User: What is the target?

Advisor: It is the flagellar protein FliT from a Rhodospirillales bacterium, possibly just one domain of it. The binder is a nanobody of 115 residues.

User: Here are the sequences.

Target: MLTDLYAQLTRLHGDLQKLVAAPCRDDDAAQLFARIAAIERKIVTFPPETIDDAIIKLQMLRMEAGGDLPDWQRQMLGQVVSVLKREAGSRQPAAT

Starting nanobody: EVQLVESGGGLVQTGDSLRLSCAASGSTRGIQYMAWFRQAPGKQRELVARVSRSGSTGYADFAKVRFTISRDTAKQTVYLQMSSLRPEDTAVYYCAVLQFMGEYWGQGTQVTVSS

Predicted starting complex, target first:
Amino acid sequence: MLTDLYAQLTRLHGDLQKLVAAPCRDDDAAQLFARIAAIERKIVTFPPETIDDAIIKLQMLRMEAGGDLPDWQRQMLGQVVSVLKREAGSRQPAAT
Amino acid sequence: EVQLVESGGGLVQTGDSLRLSCAASGSTRGIQYMAWFRQAPGKQRELVARVSRSGSTGYADFAKVRFTISRDTAKQTVYLQMSSLRPEDTAVYYCAVLQFMGEYWGQGTQVTVSS
Repeated sequence: MLTDLYAQLTRLHGDLQKLVAAPCRDDDAAQLFARIAAIERKIVTFPPETIDDAIIKLQMLRMEAGGDLPDWQRQMLGQVVSVLKREAGSRQPAAT
Repeated sequence: EVQLVESGGGLVQTGDSLRLSCAASGSTRGIQYMAWFRQAPGKQRELVARVSRSGSTGYADFAKVRFTISRDTAKQTVYLQMSSLRPEDTAVYYCAVLQFMGEYWGQGTQVTVSS
């Protein structure tokens, strides 16, 4: 759920970037603003269930804060995200 | 919540220049893009130019040569410098902001370009 929404959000930001770098259809640009905002609201609303979901929640907070955070706060958030990504990617053999 | 106030519109002649301003106020945290759109009579609203939080700019093809978007980050103000105006540039120009979880629009400023 959240991973699919986040992938969609990432694609829409990329689509907006393409409008910067290439000719664009006018109605697509207006739709992109509204669609990005709506997906962000969905991602914020849906509860996280996995470590990947928790990472997405943190990335949304980083996105909201952007350049308004001091560099040290951005660095600390990045460190936390890096550890969570390592733990989410850690798949241990079934050794129970 | 962001409030947007546009200014600088008006009636001009073909070939003239005009500078639009848009000041953002209120809670400006999380602004991802500031942009100018326009809507001519009977047409859908279309992107003119945008500037990202990092300062990267983008333009529609019709604006690429003749218009320049810029921002004053200290004042949270975005500008649209329009040069070599043509009658087909006649439209209501809207300032827009994409903020985290929200899009906000100004009331619009009329630009009319006479032959």

Where is the site?

Advisor: It is mostly helical, taking in target residues H13 to V20, A29 to V44 and M60 to A65, with loop residues such as P23, G66 and D68 at its edges. Numbering is sequential along each chain, so nanobody positions follow no antibody scheme. Every structure and binding outcome here is a computed prediction, and none comes from an experiment. Each mutant is compared with the template, the best design up to that point.

User: What does S56D do in the nanobody's CDR2?

Advisor: Predicted binding is about the same. The serine has no stable contact with the target, and the aspartate only grazes target Q17. A charge this far out probably stays in water, with little to gain or lose. The starting design remains the template.

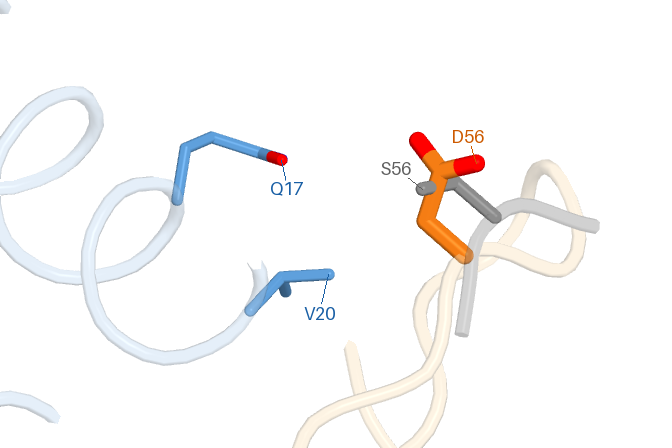
S56D near target Q17 and V20, with the old side chain in gray, the new one in orange and target residues in blue. Throughout, dashed lines are the polar contacts of just the one model drawn; the text goes by what most predictions agree on, which may be fewer bonds.

User: And Y33F, in CDR1?

Advisor: This mutant is predicted to bind more weakly. Binder Y33 rests against target L16 and F33, and phenylalanine keeps those contacts while adding target V20. Elsewhere, however, binder R53 loses its hydrogen bond to the backbone of target M63. Removing the hydroxyl may let the ring settle differently and shift the neighboring loop. The tyrosine stays.

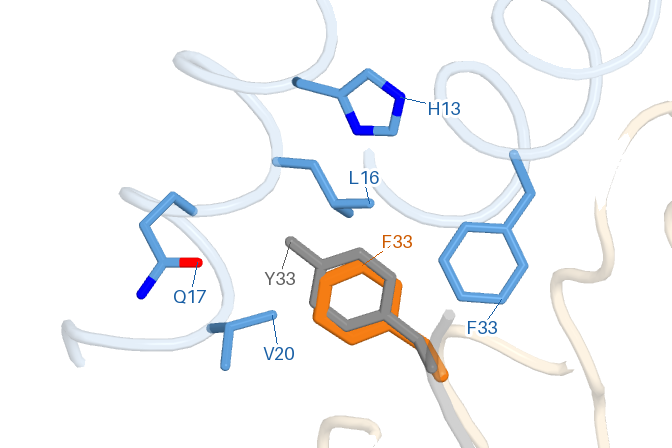
Y33F with target H13, L16, V20 and F33.

User: How does G58N fare?

Advisor: The modelled interaction gets weaker, so the template keeps its glycine. Binder G58, in CDR2, just brushes target V20, whereas asparagine sits against it. That closer contact puts a polar amide beside a nonpolar side chain. It may also crowd a spot suited to glycine's small size and flexible backbone.

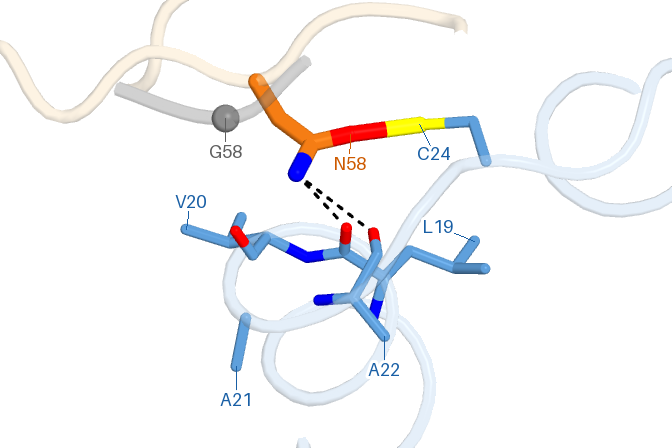
G58N beside target L19, V20 and A21.

User: What about R29Q in CDR1?

Advisor: It is computed to be unfavorable and is not kept. Binder R29 lies against target E64 and forms a salt bridge with it. Neutral glutamine cannot supply that charge pairing and touches target D68 instead, while binder R53 loses contact with target G66. This acidic edge of the site seems to suit a positive side chain.

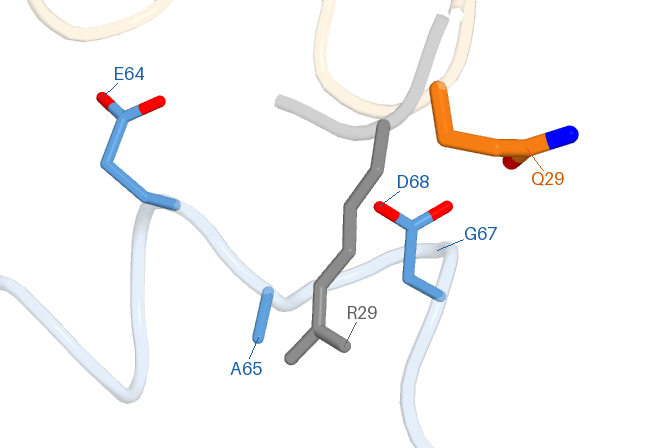
R29Q with target E64, A65 and D68.

User: What happens with L98P in CDR3?

Advisor: Predicted binding becomes much weaker, and the mutation is discarded. Binder L98 nestles against target F33 and I36, a hydrophobic patch well matched to leucine. With proline, the complex has no reliable predicted arrangement, so its contacts cannot be read. Proline has less reach and no backbone NH, and it could disturb both that patch and the shape of CDR3.

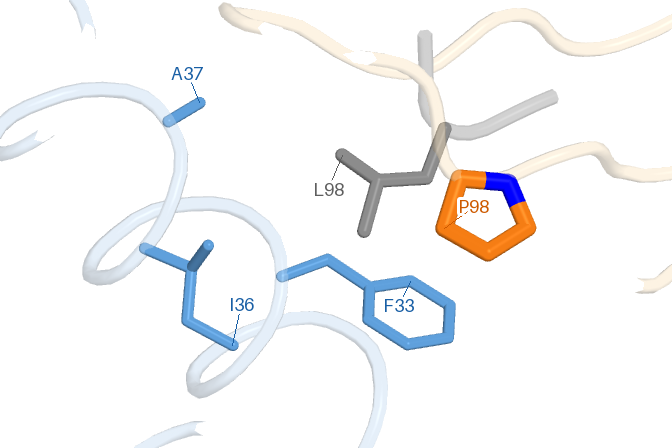
L98P with target F33, I36 and A37.

User: And M101A, in the same loop?

Advisor: The alanine mutant is predicted to bind more weakly. Binder M101 hydrogen-bonds through its backbone to target E40 and R41, and also lies against those residues and target V44. Alanine preserves the hydrogen bonds but cannot reach V44, and a new contact between binder A96 and target F33 does not compensate. The long nonpolar side chain appears to contribute in its own right, and it is retained.

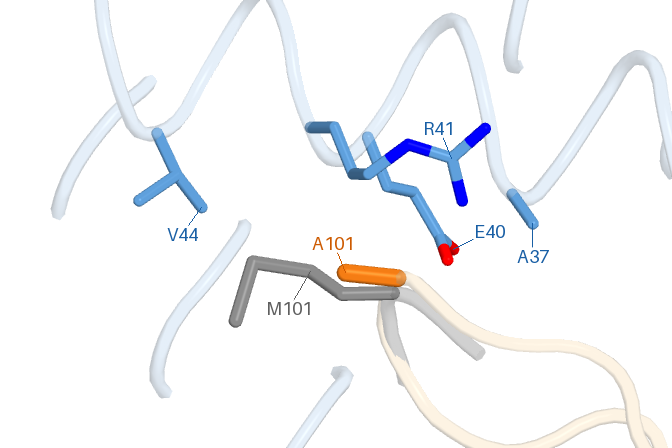
M101A with target E40, R41 and V44.

User: What does T57I do?

Advisor: It leaves the modelled interaction essentially unchanged. Neither threonine nor isoleucine makes a lasting target contact from this CDR2 position, so the extra hydrophobic surface has no partner. The template stays as it is.

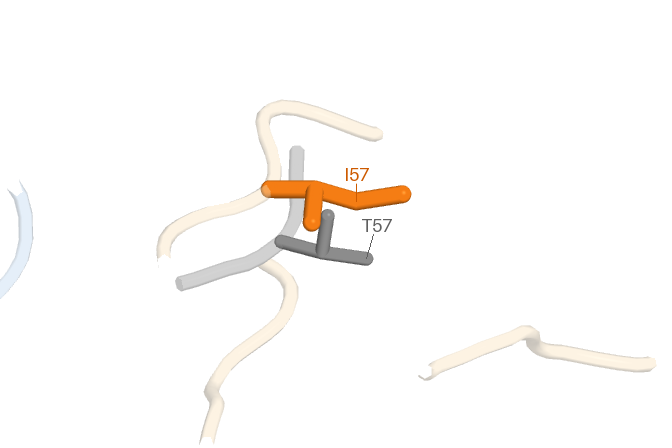
T57I, with no target residue close enough to be drawn.

User: How about R50Y, also in CDR2?

Advisor: The computed effect is about neutral. Tyrosine leans on target V20, as the arginine does. Binder Y33 gains contact and a hydrogen bond with target H13, and binder A96 now meets target F33, but these additions bring no clear predicted benefit. A longer set of contacts need not mean a better interface. R50Y is not carried forward.

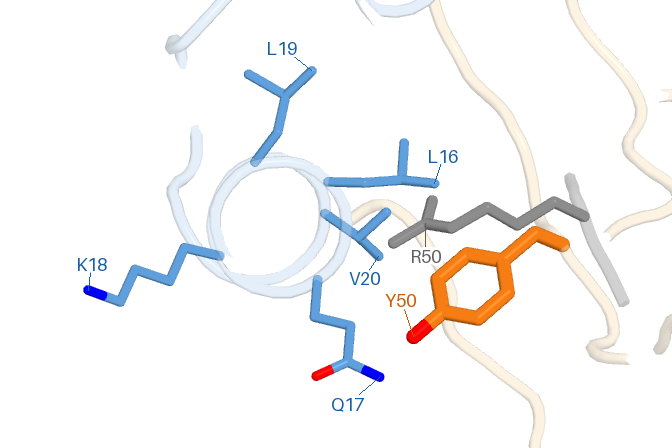
R50Y with target L16, Q17, L19 and V20.

User: What is the result of E103L in CDR3?

Advisor: This mutant is predicted to bind more tightly and becomes the template. Binder E103 touches target A34, while leucine covers both A34 and target F33. Neither target side chain offers a partner for a negative charge. Leucine probably avoids the cost of drawing a carboxylate out of water while burying more of this nonpolar helix face.

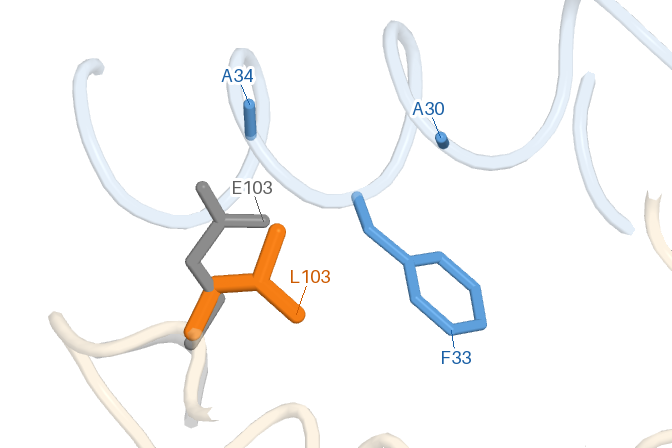
E103L with target A30, F33 and A34.

User: And L103P on that template?

Advisor: The modelled interaction gets far weaker. Where leucine contacts target F33 and A34, the proline mutant yields no trustworthy placement on the target. Being nonpolar is evidently not enough. Proline's ring restricts the backbone and may distort the end of CDR3, though no contacts are available to confirm this. The template keeps L103.

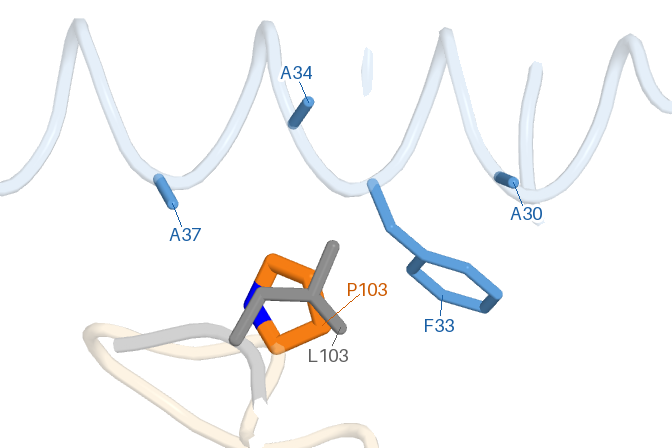
L103P with target A30, F33, A34 and A37.

User: What does R50L do?

Advisor: It is computed to be favorable, and the template now carries R50L+E103L. In the previous template, binder R50 hydrogen-bonds to target Q17 and rests on target V20. Leucine gives up that bond and only lightly touches target V20 and F33, so the contacts alone do not explain the gain. Since tyrosine makes little difference in the earlier background, one possibility is that this largely nonpolar surface prefers a smaller aliphatic residue to a bulky one with a polar tip.

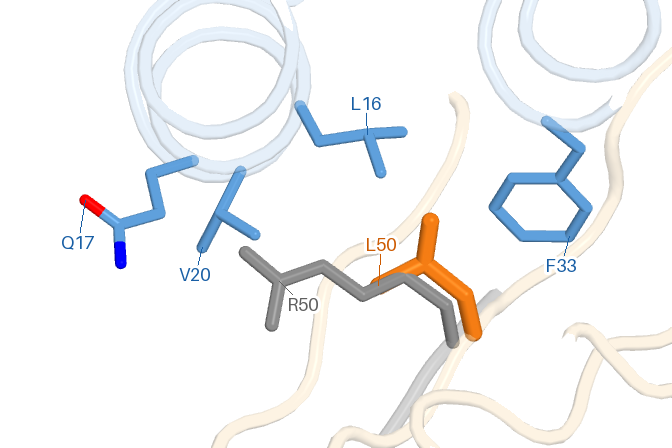
R50L with target L16, Q17, V20 and F33.

User: How does G58W compare?

Advisor: Binding is predicted to be weaker, and glycine stays. Tryptophan spreads over target L19 and V20, where binder G58 merely skims V20. That looks like a good hydrophobic match, yet both this large aromatic residue and the smaller polar asparagine do worse than glycine. Limited room or a backbone preference for glycine would account for both.

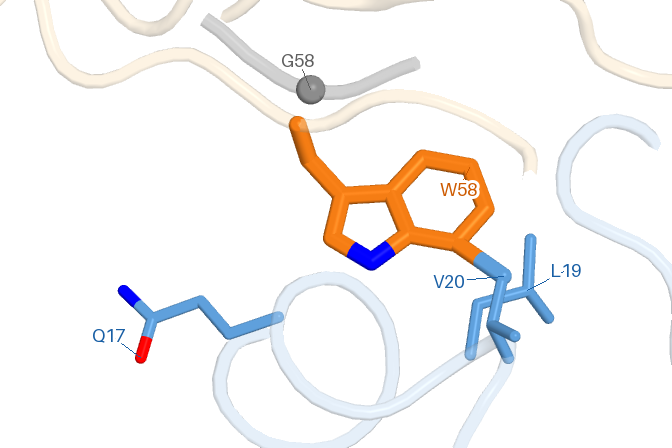
G58W with target Q17, L19 and V20.

User: What about Y33V?

Advisor: The modelled interaction gets stronger, so Y33V joins the template. Binder V33 touches target L16 and F33, just as the tyrosine does, and the contacts give no direct reason for the improvement. A compact nonpolar side chain may fit these partners with less crowding than a ring. That would be consistent with phenylalanine, which keeps the ring, failing to help earlier.

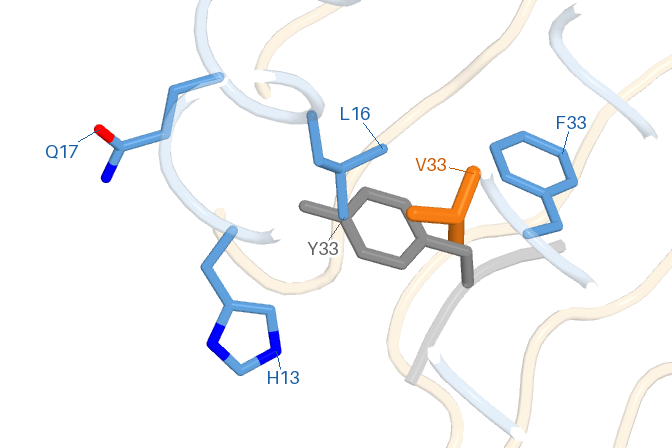
Y33V with target H13, L16, Q17 and F33.

User: And R29A?

Advisor: That mutant is predicted to bind more weakly. In the template, binder R29 lies along target E64 and A65 and makes its salt bridge to E64, while alanine has no persistent contact. Binder R53 gains a salt bridge with target D68 but loses its hydrogen bonds to the backbone of target M63 and E64. Both replacements of R29 alter the contacts of R53, suggesting that the arginines work together at this edge. R29 is kept.

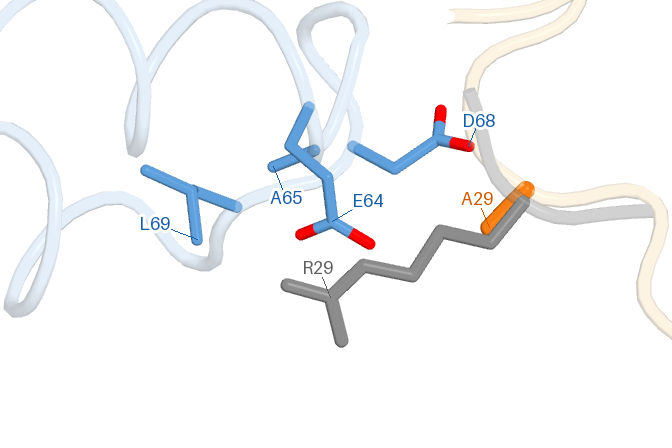
R29A with target E64, A65, D68 and L69.

User: What does L98I do?

Advisor: It is computed to be strongly unfavorable. Isoleucine still touches target F33 but loses leucine's contact with target I36. The losses extend into CDR1, where binder Q32 no longer hydrogen-bonds to target E40 and binder V33 comes away from target L16 and F33. Isoleucine has the same atoms as leucine but branches nearer the backbone, which may stop the nanobody from seating properly. Together with the proline result, this points to a strict shape requirement, and leucine remains.

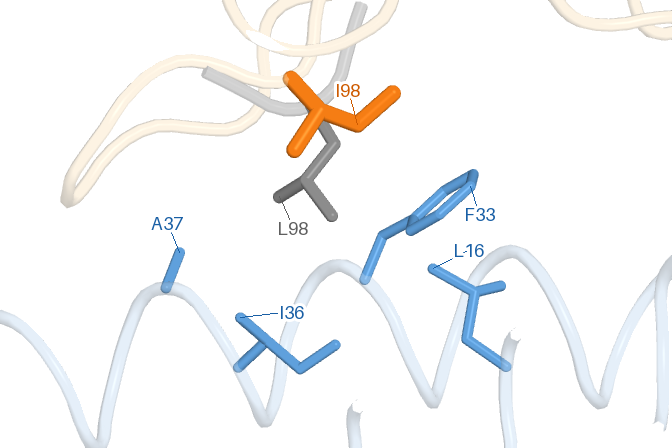
L98I with target L16, F33, I36 and A37.

User: How does V33T fare?

Advisor: The modelled interaction weakens, so the template keeps valine. Binder T33 holds on to target F33 but loses valine's contact with target L16, and binder R53 drops its hydrogen bond to the backbone of target E64. Threonine is close to valine in shape, with a hydroxyl replacing a methyl group. The likely cost is placing that polar group so close to nonpolar partners.

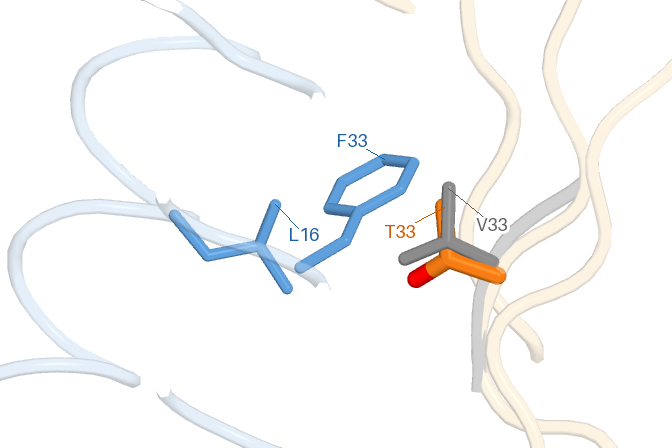
V33T with target L16 and F33.

User: Which design is best overall?

Advisor: It is Y33V+R50L+E103L, which is predicted to bind far more tightly than the starting nanobody, with a confidently modelled interface. In this complex, binder L50 rests against target L19 and V20.

Final nanobody: EVQLVESGGGLVQTGDSLRLSCAASGSTRGIQVMAWFRQAPGKQRELVALVSRSGSTGYADFAKVRFTISRDTAKQTVYLQMSSLRPEDTAVYYCAVLQFMGLYWGQGTQVTVSS

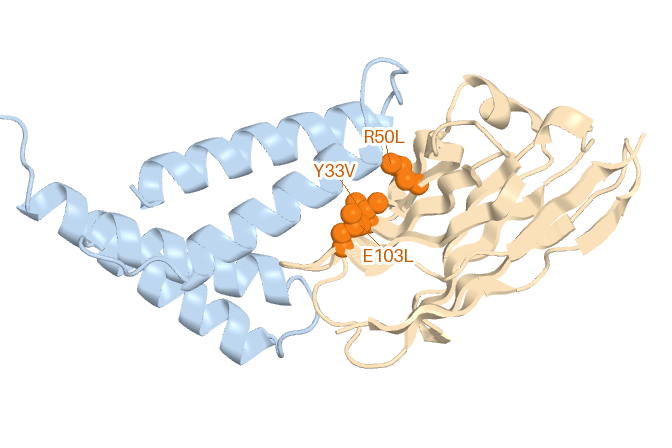
The whole final complex, with the target in pale blue, the binder in pale orange and the side chains that differ from the start as orange spheres.

User: So what does this target want from a binder?

Advisor: The predictions favor well-fitted aliphatic side chains on the nonpolar surface around target F33. That means binder L98 against target F33 and I36, L103 against F33 and A34, V33 against L16 and F33, and L50 near L19 and V20. Binder A35 and the framework residues F37, L47 and W105 extend this surface in the model, though no mutant tests them.

Farther along the site, the predictions favor a long side chain such as methionine at binder position 101, reaching target V44, and arginine at position 29, pairing with target E64. Binder F100 lies against target E40, V44, M60 and E64, while binder Q32 hydrogen-bonds to target E40 and binder R53 to the backbone of target M63 and E64. These last positions are also unmutated, so their importance is only inferred.

On the binder, the predictions argue against proline at 98 or 103, isoleucine at 98, glutamate at 103, a ring or threonine in place of V33, removing the charge at 29 and enlarging G58. The mutations tried at 56 and 57 make little computed difference. Overall, the models favor matching shape and polarity over simply adding contacts.